Client: The target is glutaredoxin from Actinomycetota: MRDGSVMEIVLLSQDHCKWCDDAKAILERITPAYPASFVVVDLDSAAGRELAARGGVLFPPGLFIDGDLFSYGRLSQRKLARELDQQLSNRDQR

My starting nanobody, numbered sequentially along the chain, is: QVQLVESGGGLVQTGDSLRLSCAASGRTSSITQMGWFRQAPGKERELVAAIDVASGDTYYADFAKGRFTISRDNAKNMLYLRMSSLKPEDTAVYYCAAAFVYKRGSRLKGTIYWGQGTQVTVSS

Backbone model:
């Protein structure tokens, strides 16, 4: 159960990755409108490899929200915004 | 549910080319991504190249760009890695991998299936 006030987003990323750069731009653009934070994890780190294996993601980017896989491959801003809206709505109904 | 069998490894010399193959069987219609990883003794397993099944988009590690080519034959459920300009540092066990993402409740879950690997040894 997520009891915190901030949704935690993890972007699994690598250097020289256009879709990773696009995903960072999307996150920078839309997360300020939500109680959300994001961190970038290098796929080539131990933490990144473990996350990729647990999430079923072979290559970046991969995006996780509160520990659950949300997206792999090219990130959709529209799909992410819809998910963040829904998560915020669920929290307000508590 | 998915079985992966690699072949094509062996002993080659610096500068040689080699083609790895991976035959996928079982519940292959649910595979979302496939790829090749490698692991040298005492090192972590690392991504070499991968392909998205639906779009055909490919990804290559920096060391593979310009030398390796990943491809997939959908009709035969085969994944390939063509390696050229091989170097001693390419010596490793090469693993085929297939990612399968499915819905569990309101969330997504992923699973990676691995082959047993094929040895590639590049002598100087």
């Amino acid at each position: 159960m997520r009891d915190g006030s901030v949704m935690e987003i993890v972007l699994l990323s690598q250097d020289h990755c256009k879709w990773c750069d696009d995903a960072k731009a999307i996150l920078e653009r839309i997360t300020p409108a939500y109680p959300a934070s994001f961190v970038v994890v290098d796929l080539d780190s131990a933490a990144g490899r473990e996350l990729a294996a647990r999430g079923g993601v072979l290559f970046p980017p991969g995006l996780f929200i509160d520990g659950d896989l949300f997206s792999y491959g090219r990130l959709s801003q529209r799909k992410l915004a819809r998910e963040l809206d829904q998560q915020l709505s669920n929290r307000d109904q508590r | 549910q998915v079985q992966l069998v690699e072949s094509g490894g062996g002993l080659v010399q610096t500068g040689d080319s080699l083609r790895l193959s991976c035959a996928a069987s079982g519940r292959t219609s649910s595979i979302t991504q496939m790829g090749w990883f490698r692991q040298a003794p005492g090192k972590e397993r690392e991504l070499v190249a991968a392909i998205d099944v639906a779009s055909g988009d490919t990804y290559y590690a920096d060391f593979a760009k310009g030398r390796f080519t990943i491809s997939r034959d959908n009709a035969k459920n085969m994944l390939y890695l063509r390696m050229s300009s091989l170097k001693p540092e390419d010596t490793a066990v090469y693993y085929c991998a297939a990612a399968f993402v499915y819905k569990r409740g309101s969330r997504l879950k992923g699973t990676i299936y691995w082959g047993q690997g094929t040895q590639v040894t590049v002598s100087s």

Consultant: All structures and outcomes here come from computation, not measurement.

Client: I'm worried Tyr59Ile might wreck binding. Should I be?

Consultant: No, predicted binding hardly moves. In CDR2, Tyr59 hydrogen-bonds to target Gln14 and lies against target Phe59 and Pro60. Isoleucine keeps only the Phe59 contact, which apparently suffices here. The baseline stays.

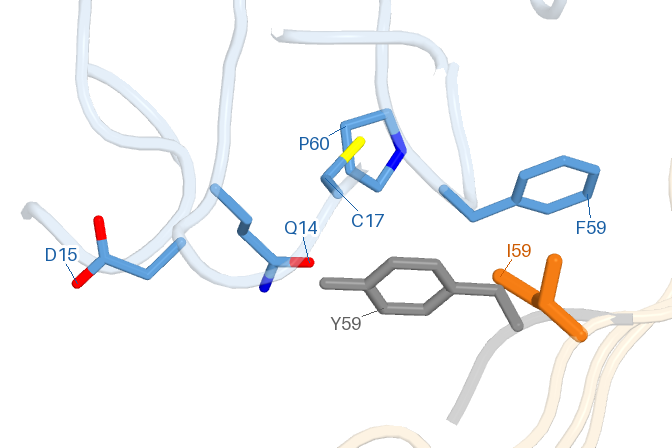
Tyr59Ile near target Gln14, Phe59 and Pro60, with the old side chain gray, the new orange and target residues blue. Only one of the repeated predictions is pictured each time, with dashes for its possible hydrogen bonds; the discussion ignores those that don't recur across predictions.

Client: Is binding preserved, improved or reduced following Leu108His?

Consultant: Improved, in the prediction, so this becomes the baseline. The CDR3 leucine rests on target Leu69 and Phe70, whereas histidine only grazes Asp68 and Leu69. Binder Tyr59 picks up target Cys17, but the contacts don't really explain the gain.

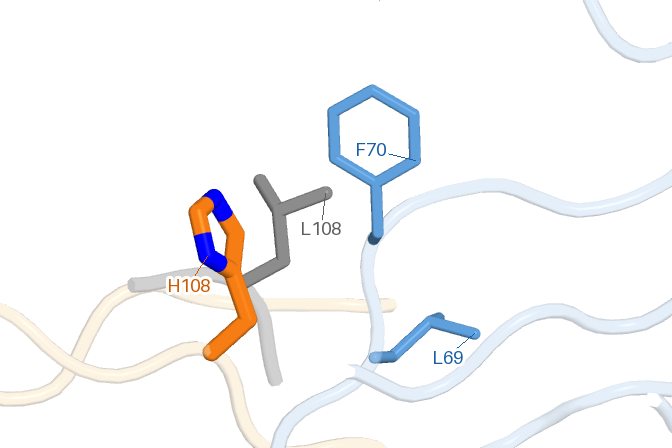
Leu108His beside target Leu69 and Phe70.

Client: Would ordering Ser106Arg give me a better binder?

Consultant: No, an equivalent one is expected. This CDR3 serine has no stable contact. Arginine reaches target Gln86 to little apparent benefit, so the baseline stands.

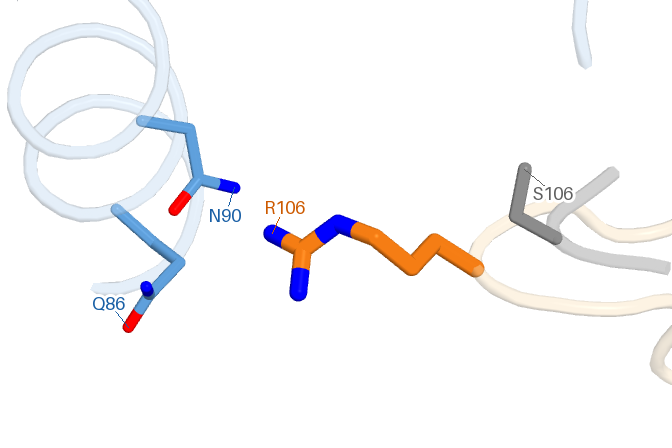
Ser106Arg near target Gln86 and Asn90.

Client: How would binding shift with Asp52Trp?

Consultant: It is predicted to weaken sharply. Asp52 in CDR2 hydrogen-bonds to target Tyr72. Tryptophan touches Tyr72 and Gly73 but loses that bond, and binder Leu47 leaves target Phe59. The bulky ring probably disturbs the surrounding fit.

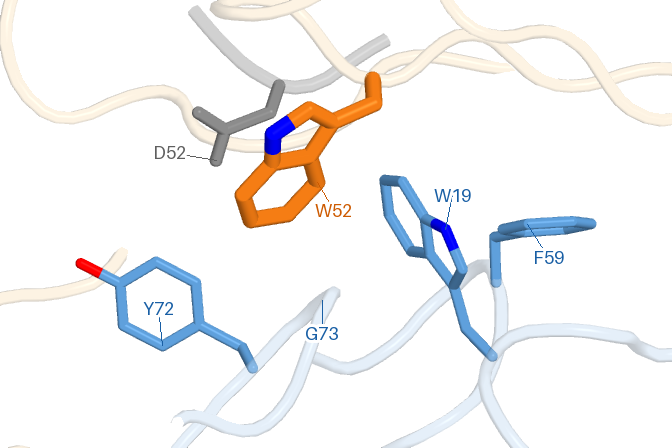
Asp52Trp among target Trp19, Phe59, Tyr72 and Gly73.

Client: Would Val101Ser be a stronger or a weaker candidate?

Consultant: Much weaker, by prediction. The CDR3 valine sits against target Leu69. With serine, the residue hydrogen-bonds to target Tyr72's backbone instead, the binder shifts, and its Gln33 loses hold of target Leu58. New polar bonds seem a poor substitute for hydrophobic packing here.

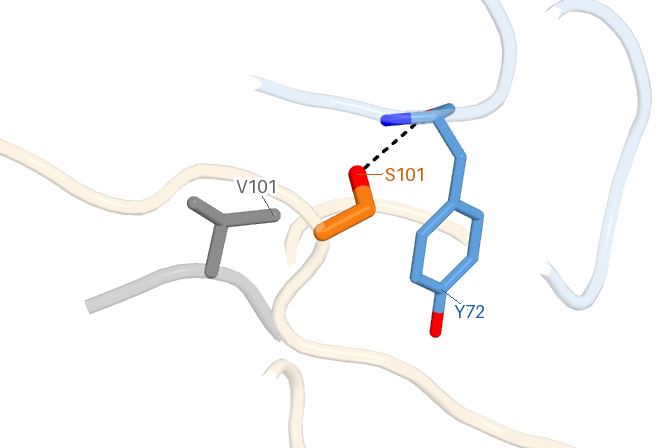
Val101Ser by target Tyr72, with the old binder overlaid on the new pose.

Client: Should Tyr59Ala be considered a downgrade from the baseline?

Consultant: Yes, a large predicted one. The bond to target Gln14 goes, along with contacts to Cys17 and Pro60, leaving only Phe59. Isoleucine managed with that contact in the starting design, so alanine's small size may be the trouble.

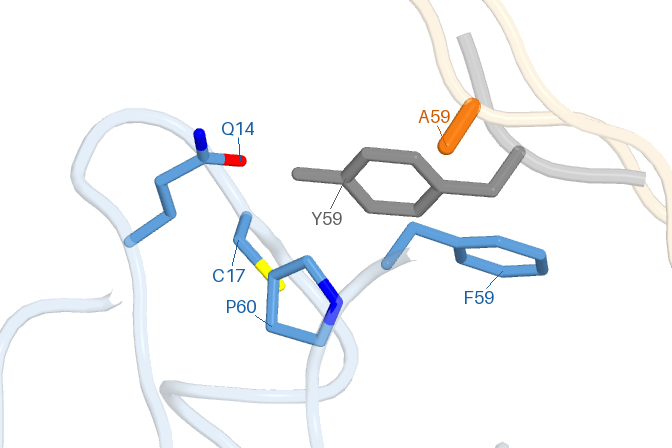
Tyr59Ala near target Gln14, Cys17, Phe59 and Pro60.

Client: Should I worry about Val101Ile + Ser106Arg?

Consultant: No, predicted binding improves, and both enter the baseline. Isoleucine keeps target Leu69 and adds Gly56 and Tyr72, while Arg106 finds no lasting partner. Since Ser106Arg alone was neutral, the extra hydrophobic reach at 101 is the likelier cause.

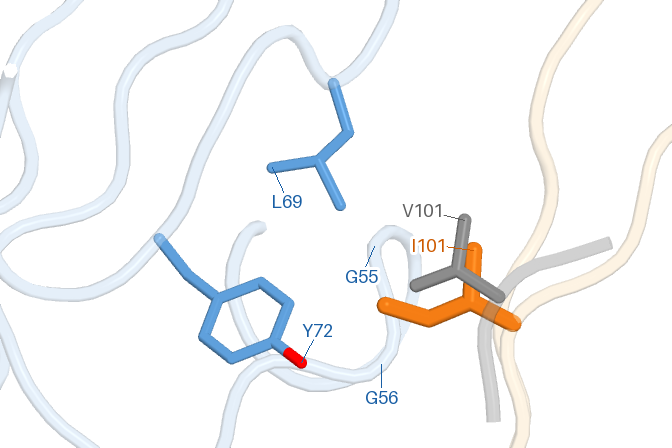
Val101Ile among target Gly55, Gly56, Leu69 and Tyr72.

Client: On this baseline, does Asp52Trp preserve, improve or reduce binding?

Consultant: It greatly reduces predicted binding again. Tryptophan touches target Phe59, Tyr72 and Gly73, but the bond to Tyr72 disappears, and binder Tyr59 loses target Cys17 and Pro60. The ring seems to gain contacts at its neighbors' expense.

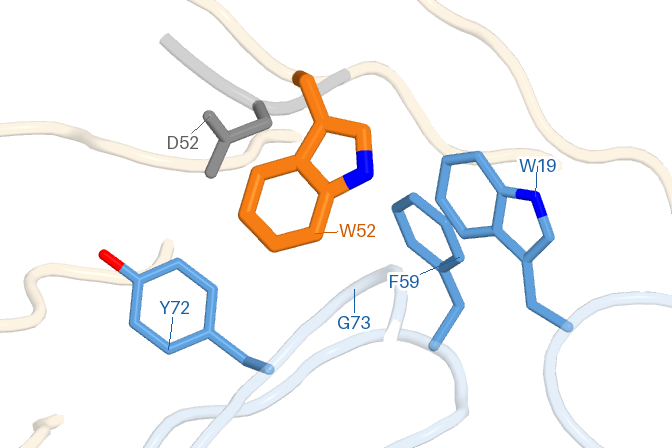
Asp52Trp with target Trp19, Phe59, Tyr72 and Gly73.

Client: Would ordering Ile101Pro get me a better binder?

Consultant: No, a far worse one is predicted. Isoleucine touches target Gly56, Leu69 and Tyr72, but with proline the complex can't be placed reliably. Proline restricts the backbone and lacks an amide hydrogen, so it may distort CDR3.

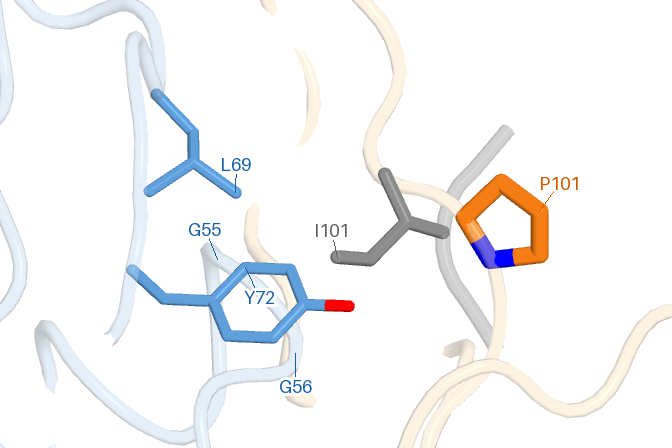
Ile101Pro overlaid on the earlier pose, near target Gly56, Leu69 and Tyr72.

Client: What would Ala97Leu + Arg106His do to binding?

Consultant: The pair is expected to weaken it greatly. Both alanine and leucine at CDR3 position 97 touch target Leu58, and neither residue at 106 holds a contact. Binder Phe37 loses Leu58, and binder Gln33 and Leu47 stop packing against target Phe59. Crowding by leucine is plausible, but neither mutation is isolated.

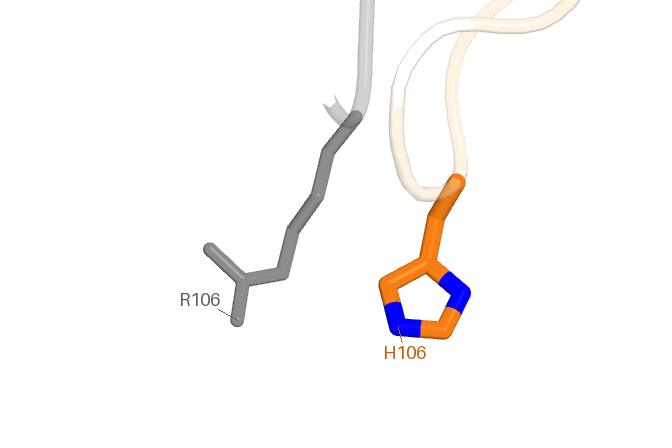
Arg106His, with no target residue close enough to draw.

Client: Is Asp57Val + Tyr59Ser a stronger or a weaker candidate?

Consultant: Weaker, according to the prediction. In CDR2, valine touches target Trp19 just as aspartate does. Serine keeps target Phe59 but gives up Gln14, Cys17 and Pro60, and binder Glu44 loses its salt bridge to target Arg49. I suspect the missing tyrosine, though the two effects can't be separated.

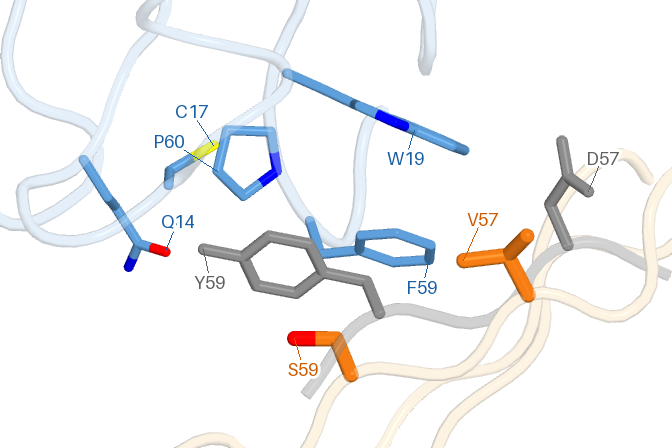
Asp57Val + Tyr59Ser near target Gln14, Trp19, Phe59 and Pro60.

Client: Would Gln33Arg count as a downgrade?

Consultant: Yes, predicted binding falls steeply. This CDR1 glutamine hydrogen-bonds to the backbone of target Gly56 and Leu58. Arginine still lies against target Leu58, Phe59 and Tyr72 but makes neither bond, suggesting that the site suits a shorter, neutral amide.

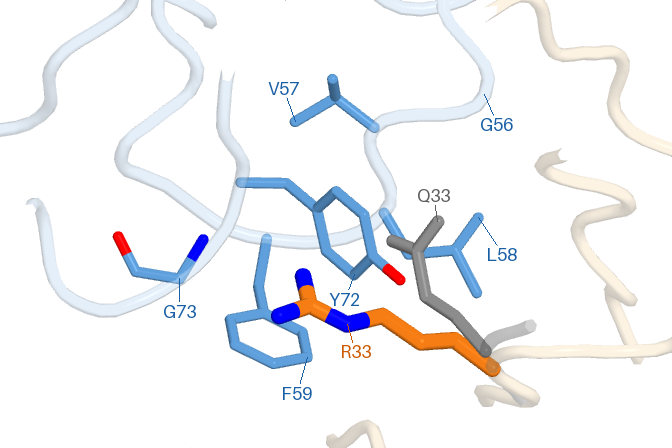
Gln33Arg among target Gly56, Leu58, Phe59 and Tyr72.

Client: I'm worried Ile112Phe might hurt binding. Should I be?

Consultant: Yes, it is predicted to be much worse. The CDR3 isoleucine meets target Ala53, Gly56 and Leu58. Phenylalanine adds Ala52 and Val57, yet binder Ala97 loses target Leu58 and binder Lys65 loses its bond to target His16. The larger ring may pry the interface out of alignment.

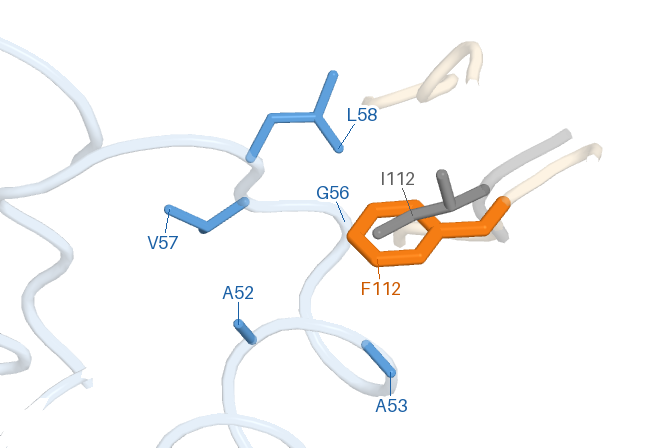
Ile112Phe against target Ala52, Ala53, Gly56, Val57 and Leu58.

Client: Is binding preserved, improved or reduced by Ala50Gly?

Consultant: Improved, as modelled, making this the baseline. The CDR2 alanine presses on target Phe59, which glycine merely brushes. Binder Leu47 gains target Leu43, Arg106 reaches target Glu83, and Ile101 trades target Leu69 for Val57. Removing the methyl may let the surfaces settle together.

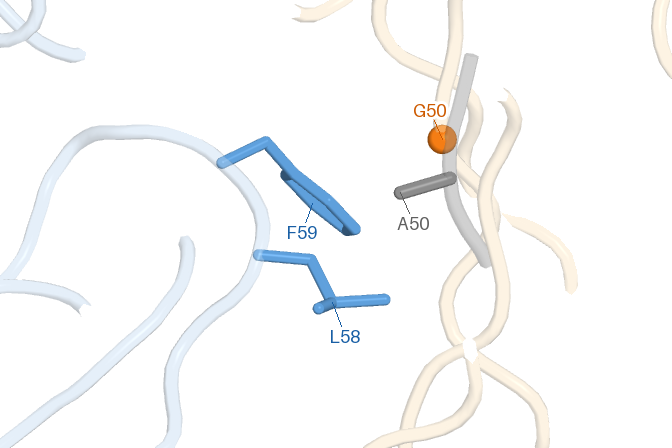
Ala50Gly beside target Leu58 and Phe59.

Client: Would Ile101Thr be a better binder to order?

Consultant: No, it is predicted to be far worse. Isoleucine covers target Gly56, Val57 and Tyr72, while threonine only skims Gly55, Gly56 and Leu69. It is similarly branched, but probably too short and polar for this patch.

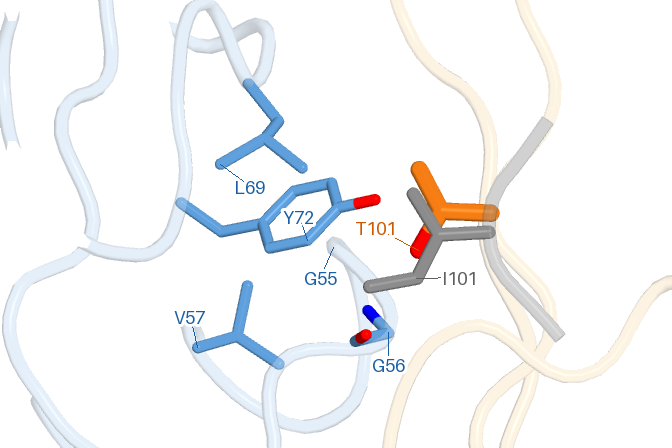
Ile101Thr near target Gly56, Val57, Leu69 and Tyr72.

Client: How would binding shift with Ile101Val?

Consultant: It would drop markedly, by prediction. Valine keeps target Gly56 and Tyr72 but swaps Val57 for Leu69, and binder Arg106 and Arg107 lose target Glu83 and Phe70, respectively. This reversal isolates position 101, where a single methylene appears to matter.

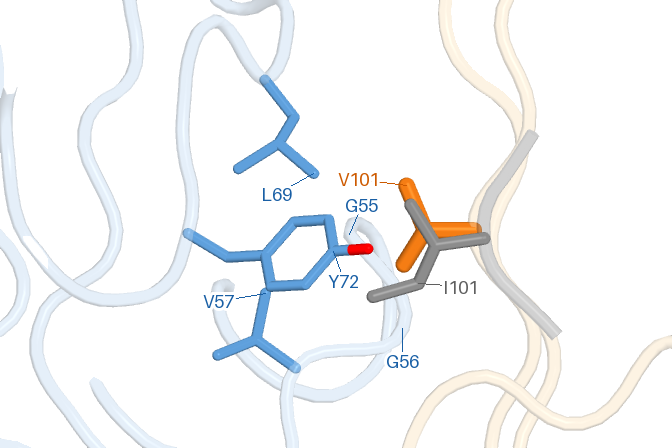
Ile101Val near target Gly56, Val57, Leu69 and Tyr72.

Client: Would Gly50Leu + Ile112Thr be stronger or weaker?

Consultant: Far weaker in the prediction, with no trustworthy arrangement of the complex. Leucine may crowd target Phe59 where glycine leaves room, and threonine may weaken the hydrophobic cover over target Gly56 and Leu58. Either or both could be responsible.

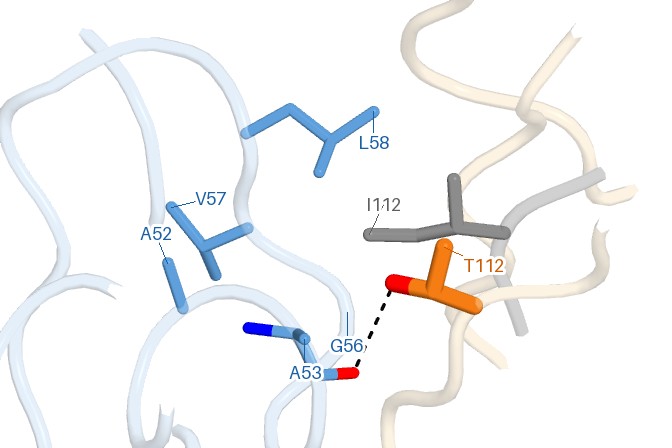
Ile112Thr near target Ala53, Gly56 and Leu58.

Client: Should Tyr59Met be considered a downgrade?

Consultant: Yes, a large predicted one. Methionine retains target Phe59 but loses the Gln14 bond and the Cys17 and Pro60 contacts. Isoleucine was tolerated with only Phe59, so contacts alone don't explain this. Side-chain shape or the changed baseline may matter.

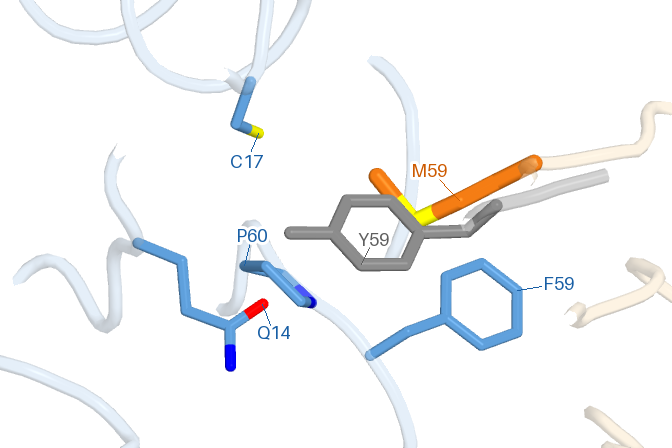
Tyr59Met near target Gln14, Cys17, Phe59 and Pro60.

Client: Which design is best overall?

Consultant: The one carrying Ala50Gly + Val101Ile + Ser106Arg + Leu108His. It is predicted to bind far better than the start, with a confidently modelled interface.

Its sequence is: QVQLVESGGGLVQTGDSLRLSCAASGRTSSITQMGWFRQAPGKERELVAGIDVASGDTYYADFAKGRFTISRDNAKNMLYLRMSSLKPEDTAVYYCAAAFIYKRGRRHKGTIYWGQGTQVTVSS

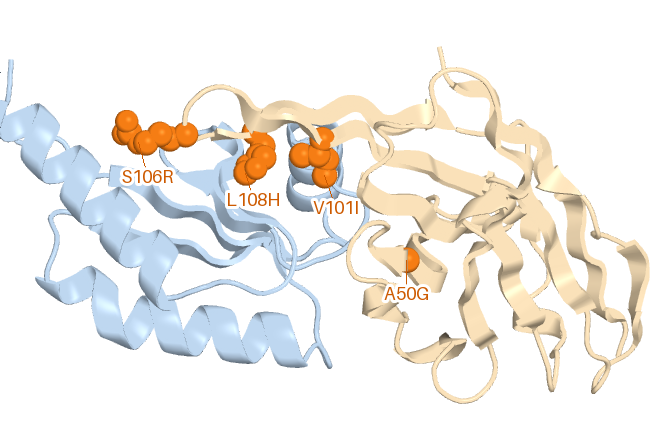
The final complex, with the target pale blue, the binder pale orange and changed side chains as orange spheres.

Client: What does this target want from a binder?

Consultant: The predictions favor a close fit around the target's Gly55 to Pro60 loop. Binder Gln33 bonds to the backbone of target Leu58, while Phe37, Ala97, Ala99 and Ile112 surround that leucine. Target Phe59 is best served by glycine at binder position 50, with Leu47 and Tyr59 alongside. That tyrosine also bonds to target Gln14, and none of its replacements improves on it. Position 101 favors isoleucine, spanning target Gly56, Val57 and Tyr72.

Polar contacts complete the model. Binder His108 bonds to the backbone of target Leu69 and Phe70, Arg106 and Arg107 pair with target Glu83, and Glu44 pairs with target Arg49, although Arg106 shows no benefit when introduced alone.

The predictions argue against tryptophan at binder position 52, arginine at 33, phenylalanine at 112, and smaller, polar or proline residues at 101. Extra contacts are not enough when the side chain making them appears to displace its neighbors.